# Design review: a nanobody against GrlR

The nanobody covered a surface of β-strands and adjoining loops on GrlR, a negative regulator of type III secretion from an unclassified Bosea. The surface mixed small polar and hydrophobic side chains with an acidic stretch and a few basic residues.

Target sequence: MSVQAGTYRASFMTPLGAGTGVIVIQEGKARGGDSAMMYVGTYEEDDSSISAILTVTRHSNTPGIQSVFGVDNITAQFRGQVNGSLIELRGSSPQAPGIEMRATLTRLAD

Starting nanobody: QVQLVESGGGLVQAEGSLRLSCLVSGDIGSLYILGWYRQAPGKQREFVARIDSDDVTYYADSVRGRFTISKDNSKKTLYLQMGSLQPEDTAVYYCRLLLVEMYWGQGTQVTVSS

A model of the two together, with the target as the first chain:
Amino acid sequence: MSVQAGTYRASFMTPLGAGTGVIVIQEGKARGGDSAMMYVGTYEEDDSSISAILTVTRHSNTPGIQSVFGVDNITAQFRGQVNGSLIELRGSSPQAPGIEMRATLTRLAD
Amino acid sequence: QVQLVESGGGLVQAEGSLRLSCLVSGDIGSLYILGWYRQAPGKQREFVARIDSDDVTYYADSVRGRFTISKDNSKKTLYLQMGSLQPEDTAVYYCRLLLVEMYWGQGTQVTVSS
Repeated sequence: MSVQAGTYRASFMTPLGAGTGVIVIQEGKARGGDSAMMYVGTYEEDDSSISAILTVTRHSNTPGIQSVFGVDNITAQFRGQVNGSLIELRGSSPQAPGIEMRATLTRLAD
Repeated sequence: QVQLVESGGGLVQAEGSLRLSCLVSGDIGSLYILGWYRQAPGKQREFVARIDSDDVTYYADSVRGRFTISKDNSKKTLYLQMGSLQPEDTAVYYCRLLLVEMYWGQGTQVTVSS
């Protein structure tokens, strides 16, 4: 099953914290953000699997908001499974060694 | 500038084999996804196989067991070993690189005759 294009709520966590954002995915491109960070990248899918490369970059100096990777500019690789409108992902980066993100994307709109 | 150049296509008899190559020029860093797509006449471009920087591979059902994707980091080259070729495998084969942006090669023609 191909991943459905659309707007997704992203719920994510690492040992350093958790957060929620919005991401739009379409035609192999991903764009989104949260109150402090912007997400930009690409993805590729087959039947039920998805692979992605994203950058996470700080767009605002919001007091008390820190990256769940612990780094303001990071490129991370994600792998996961697509189940209808739900995408479950694991992410990591050599810029934050030993930290794994778990993320769940839930489709909100087209 | 990142560039992808495919080679190794050609005419081959059914049940034959070919190895495609894709030379990756430029610095692509340590996180990337490389893959092969193909487009037959009158059809949409379709996924064939991909390999990530950790050597995890994925295959389309139509080629699983017949094709093998691999890479040689020292030569900056992606490969597709194609075996048990059938006329239905006739297509232009494209190399694809995913970083923050997407990059495509210009394609190499594979023609499988009966």

Every statement about binding here rests on a predicted interface, with structures and outcomes computed rather than measured. Numbering runs sequentially along each chain and follows no antibody scheme. Each trial was made from, and compared with, the working design, meaning the best one so far.

## Trial 1: E101→L

With E101→L in CDR3, the nanobody underperformed the starting design in silico. The glutamate had only grazed target T42, and the leucine variant could not be placed reliably. So faint a contact did not explain the loss.

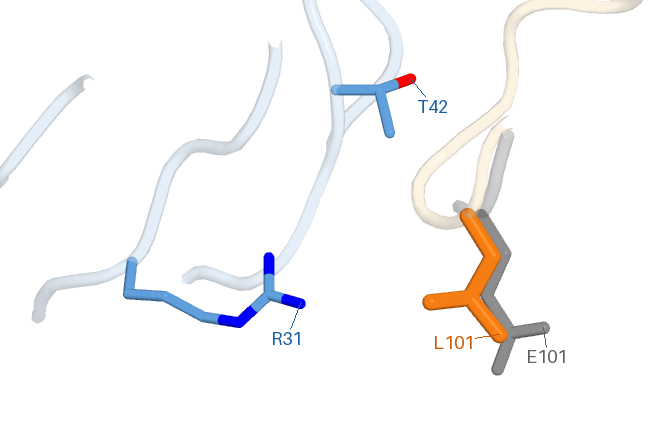
E101→L is overlaid on the earlier pose near target R31 and T42, with the old side chain gray, the new one orange and target residues blue. These views use one predicted model apiece and draw its polar contacts as dashes; only those that persist from model to model count as bonds in the text.

## Trial 2: R50→Q/L98→Y

The pair R50→Q/L98→Y was predicted to bind far worse. In CDR2, R50 had formed a salt bridge with target D46, hydrogen-bonded to S51 and rested against E44. In CDR3, L98 had lain against target Y43 and E44. No dependable pose emerged, and either the lost charge or the added bulk could have been responsible.

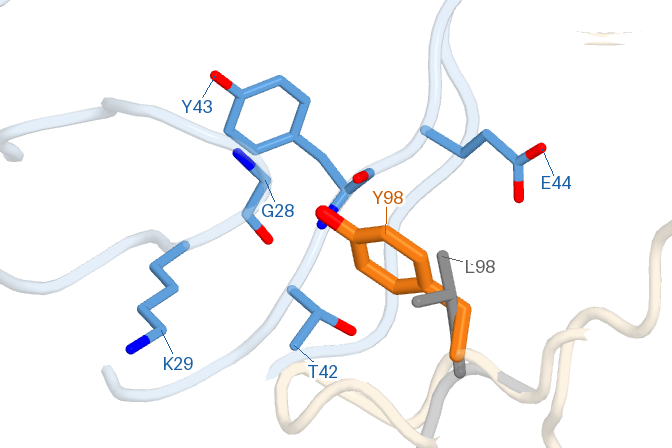
L98→Y is overlaid on the earlier pose beside target T42, Y43 and E44.

## Trial 3: L99→T

L99→T in CDR3 outperformed the starting design in silico, and this variant became the working design. Both residues hydrogen-bonded to target T42 through the backbone, while binder M102 lost its contact with T42. The contacts did not explain the gain, though a smaller, polar side chain may have suited the position.

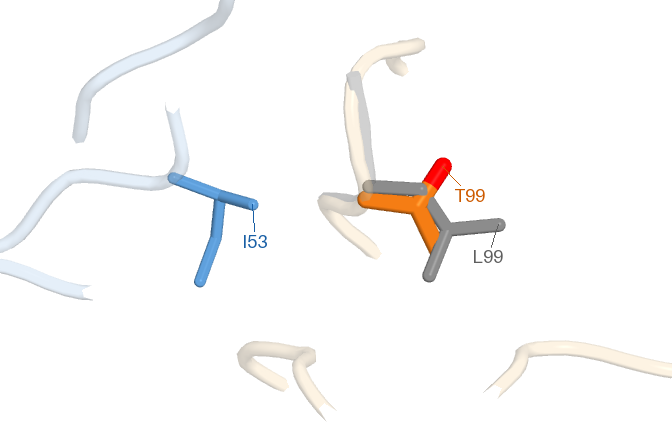
L99→T is shown with target I53.

## Trial 4: L31→I/L98→N

Predicted binding improved greatly with L31→I/L98→N, and both mutations were carried forward. In CDR1, isoleucine kept the leucine's contacts with target T75, Q77 and P94 and exchanged A76 for the hydrophobic I53. In CDR3, L98 had simply leaned on target T42, Y43 and E44, whereas asparagine hydrogen-bonded to T42 and the Y43 backbone while still touching E44.

Binder M102 also regained target T42, while binder I33 and F47 lost contact with A52 and E44, respectively. An amide plausibly matched this polar strand better than a hydrocarbon, but neither mutation was tested alone.

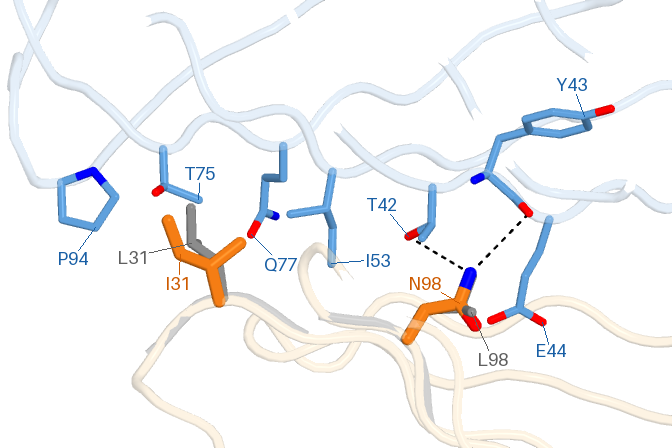
L31→I/L98→N is shown among target T42, Y43, E44, I53, T75, Q77 and P94.

## Trial 5: T99→F

T99→F in CDR3 fell far behind the working design in silico. Threonine had made a backbone hydrogen bond to target T42, but the phenylalanine variant had no trustworthy placement. A large ring may have been hard to accommodate so close to the strand.

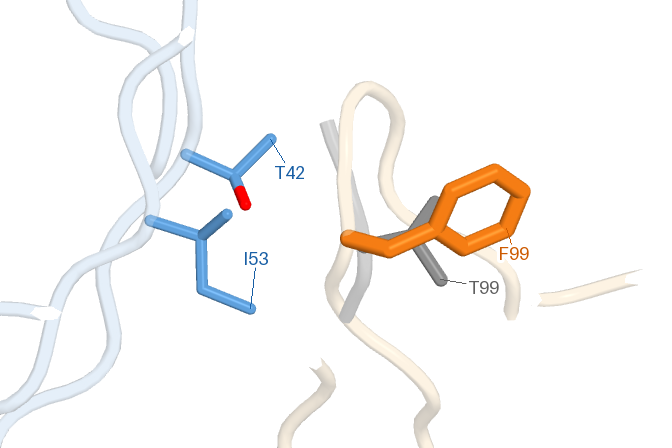
T99→F appears beside target T42 and I53.

## Trial 6: V56→E

The CDR2 mutation V56→E was predicted to bind worse. Valine had rested against target R79, whereas glutamate hardly reached it and formed no salt bridge despite the opposite charge. The lost packing apparently outweighed a new hydrogen bond from binder R96 to the target Y43 backbone.

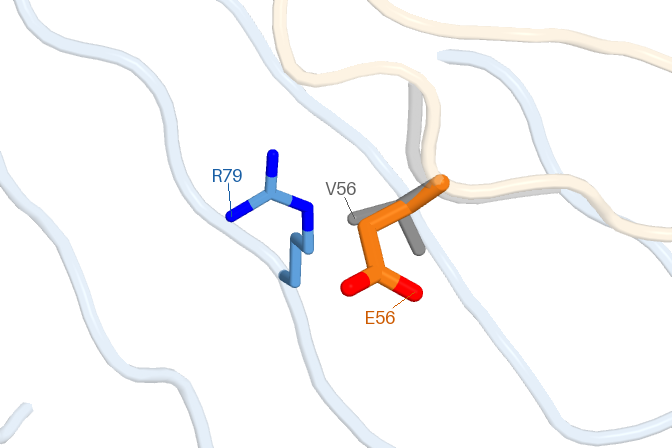
V56→E is shown next to target R79.

## Trial 7: N98→L/V100→T

Together, N98→L/V100→T in CDR3 underperformed by a wide margin in silico. Leucine still touched target T42, Y43 and E44 but lacked the asparagine's hydrogen bonds, and threonine met target T55 as valine had. Binder Y37 and S53 lost their bonds to target E44 and Q77, although framework F47 and D61 gained contacts. The result fitted a role for N98 without separating it from the change at position 100.

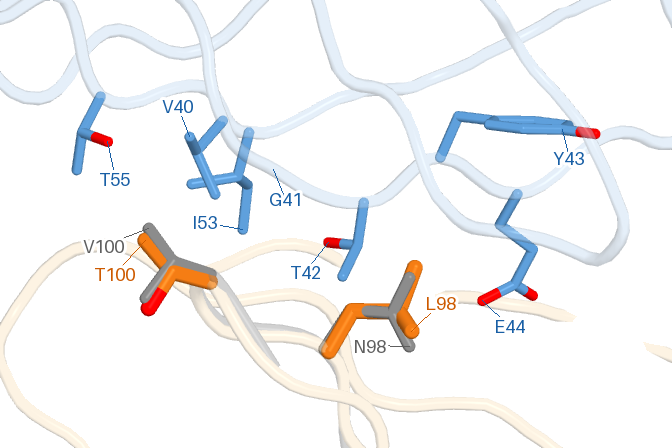
N98→L/V100→T is shown with target T42, Y43, E44 and T55.

## Trial 8: V100→I

V100→I in CDR3 left predicted binding about the same, so valine stayed. Either side chain sat against target T55, and binder R50 picked up a contact with target E45. There seemed to be room for the extra carbon but no benefit from it.

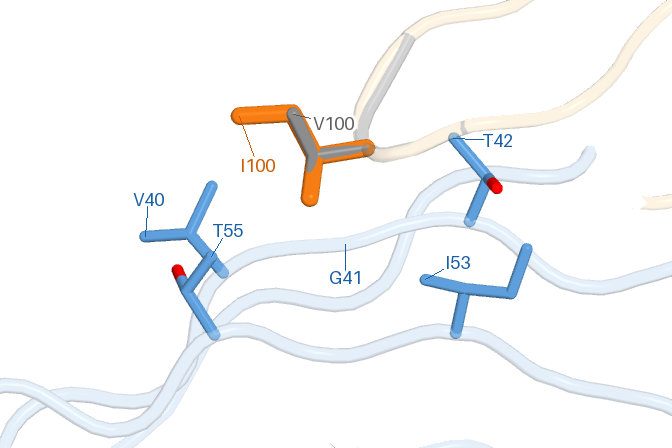
V100→I appears near target V40, T42, I53 and T55.

## Trial 9: I31→V/Y58→A

The variant carrying I31→V/Y58→A was predicted to bind much worse. Valine kept the isoleucine's partners, but in CDR2 alanine gave up the tyrosine's contact with target S49 and only brushed D46. Binder R50 switched its hydrogen bond from target S51 to S49, R96 left target E44, and N98 lost its bond to the target backbone. Removing the ring may have unsettled the interface, though the valine could also have contributed.

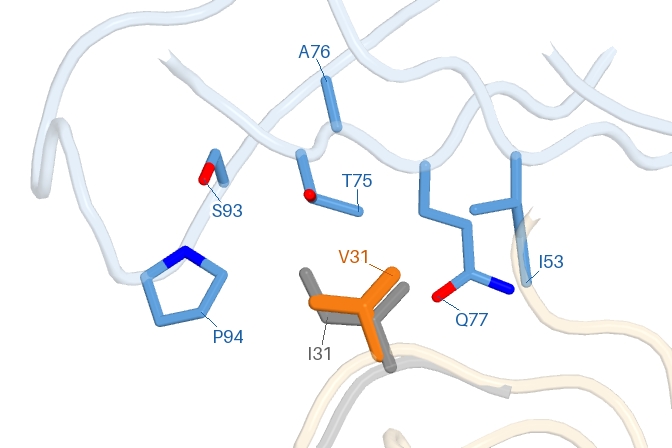
I31→V is shown among target I53, T75, Q77 and P94.

## Trial 10: R50→H

R50→H in CDR2 sharply underperformed in silico. Arginine had engaged target E44, D46 and S51, and the histidine variant yielded no reliable pose. Being shorter and mostly uncharged, histidine probably could not replace the salt bridge to D46.

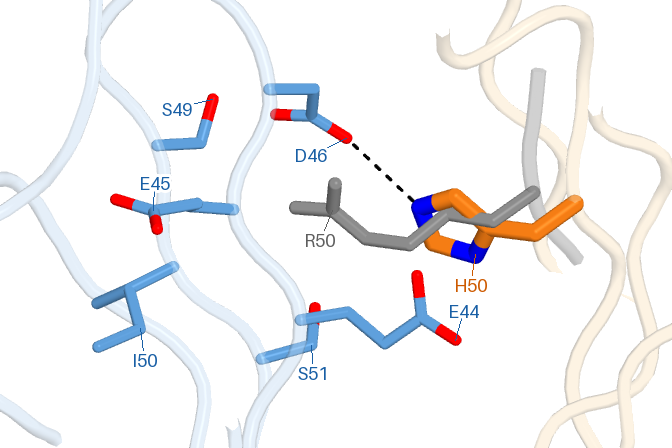
R50→H is shown facing target E44, D46 and S51.

## Trial 11: R50→H/T99→I

Predicted binding was also far worse with R50→H/T99→I. The complex was too uncertain to show what became of the arginine's site at target D46 or the threonine's backbone bond to target T42. Isoleucine in CDR3 evidently did not rescue the histidine variant.

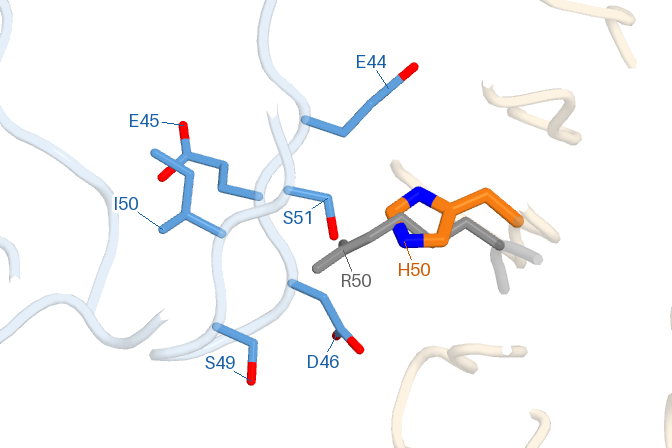
R50→H from the paired variant appears with target E44, D46 and S51.

## Trial 12: R96→Y

At the base of CDR3, R96→Y was predicted to bind far worse. Arginine had lain against target E44, and tyrosine kept that contact and added a hydrogen bond. Binder N98 also gained a bond to E44, but Y37 lost its own, and binder I33 and V56 parted from target S51 and R79. Positive charge beside the glutamate may have mattered more than the new bonds.

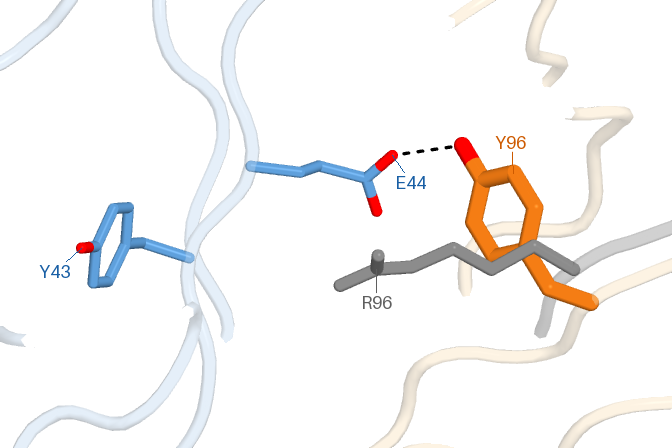
R96→Y is shown beside target Y43 and E44.

## Trial 13: R50→S

R50→S in CDR2 underperformed heavily in silico. Serine hydrogen-bonded to target E44 but lost the arginine's salt bridge to D46 and bond to S51. Binder D52 replaced S53 and D54 as the partner of target Q77, and binder R96 lost contact with E44. As with histidine, the likely deficit was reach and charge.

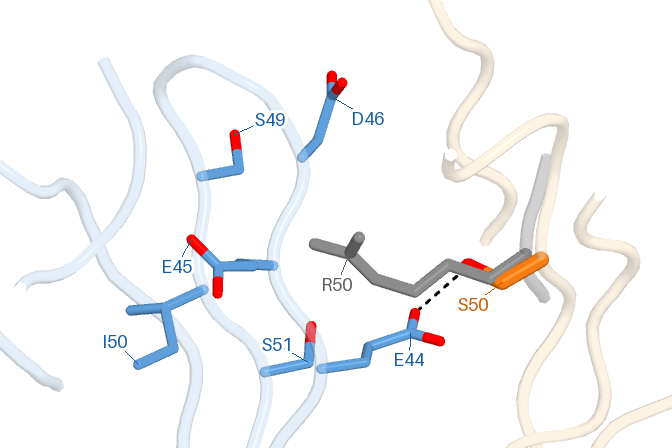
R50→S appears opposite target E44, D46 and S51.

## Trial 14: T99→I

On its own, T99→I in CDR3 was predicted to bind worse. The backbone bond to target T42 persisted, and binder I33 and R96 even gained contacts, so the contacts offered no explanation. Since isoleucine is β-branched like threonine, the threonine's advantage more likely came from its size or polarity.

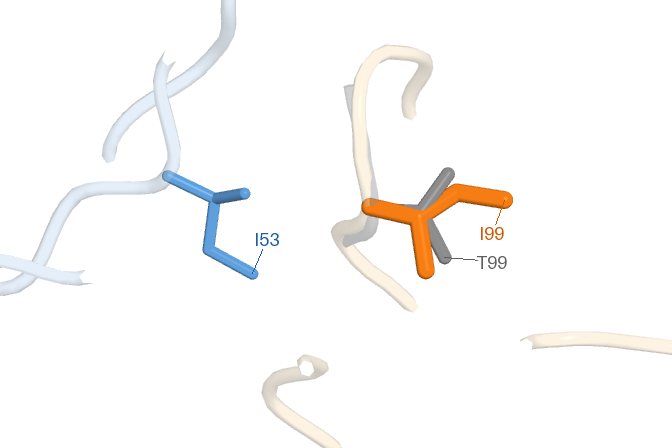
T99→I is shown with target I53.

## Trial 15: Y32→I/S53→D

Y32→I/S53→D trailed the working design by a large margin in silico. In CDR1, either residue at position 32 only skimmed target I53. In CDR2, serine had hydrogen-bonded to target Q77, which aspartate scarcely touched. Binder I31 and D54 also lost Q77, and Y37 lost its bond to target E44, despite new bonds from binder D52 and Y58. Another acid between binder D52 and D54 may have strained the loop, but its effect was not isolated.

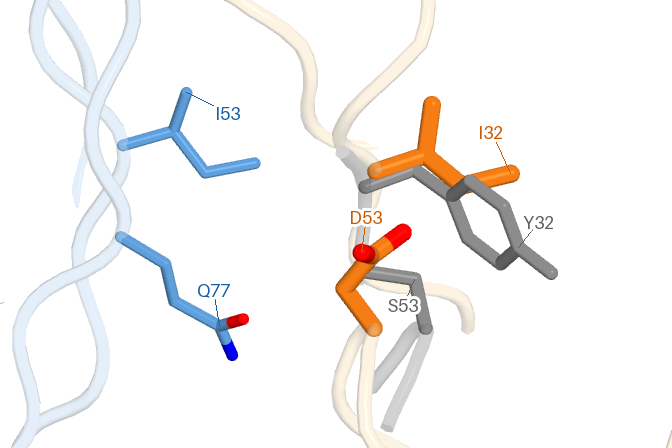
Y32→I/S53→D is shown near target I53 and Q77.

## Trial 16: R96→Y/T99→W

With R96→Y/T99→W in CDR3, the nanobody was predicted to bind far worse. The original residues had met target E44 and T42, and the variant could not be positioned with confidence. R96→Y alone had already caused a large drop, leaving the tryptophan's share unknown.

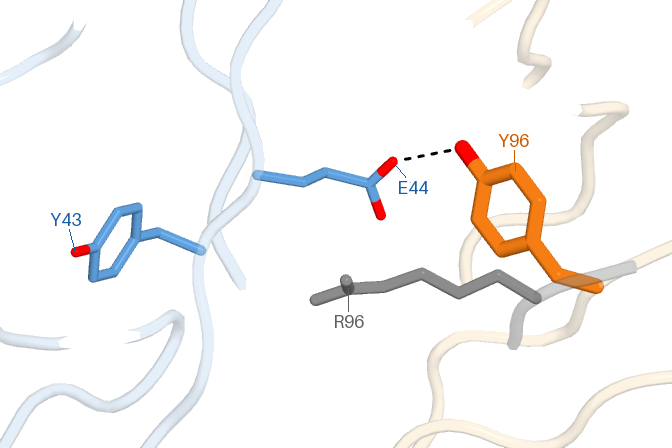
R96→Y from the paired variant appears beside target Y43 and E44.

## Trial 17: D52→E/N98→T

D52→E/N98→T greatly underperformed in silico. In CDR2, glutamate kept the salt bridge to target R79 and added hydrogen bonds to S51 and Q77, while binder S53 and D54 lost theirs to Q77. In CDR3, threonine bonded to target E44 in place of T42 and the Y43 backbone. Either rearrangement could have caused the loss.

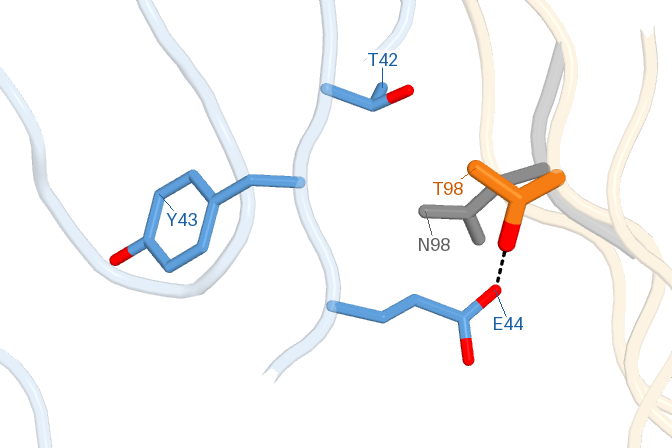
N98→T is shown against target T42, Y43 and E44.

## The resulting design: L31→I/L98→N/L99→T

The best design overall came from trial 4 and carried L31→I/L98→N/L99→T. It was predicted to bind far better than the starting nanobody, and its interface was modelled with confidence.

Final nanobody: QVQLVESGGGLVQAEGSLRLSCLVSGDIGSIYILGWYRQAPGKQREFVARIDSDDVTYYADSVRGRFTISKDNSKKTLYLQMGSLQPEDTAVYYCRLNTVEMYWGQGTQVTVSS

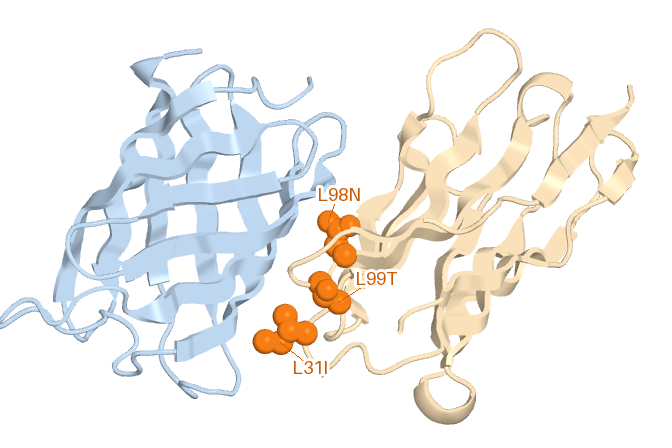
The whole complex shows the target in pale blue and the binder in pale orange, with L31→I/L98→N/L99→T as orange spheres.

## What GrlR wanted from a binder

The predictions favored long, positive side chains at the target's acidic stretch, with binder R50 at D46 and R96 beside E44. Single replacements of either were very costly. Along the same strand, they favored a small polar threonine at binder position 99 over leucine, isoleucine or phenylalanine. Valine or isoleucine served about equally at position 100, against target T55.

Support for other binder positions came only from paired mutations. The favored design used N98 to bond with target T42 and the Y43 backbone, I31 to reach target I53 and P94, and Y58 to cover target S49. It placed a neutral S53 at target Q77, between binder D52 and D54, which paired with target R79.

The predictions argued against removing either arginine, putting a large hydrophobic residue at binder position 99, replacing V56 with glutamate or replacing E101 with leucine. They also gave no reward for new hydrogen bonds that came at the expense of the existing network around target E44 and Q77.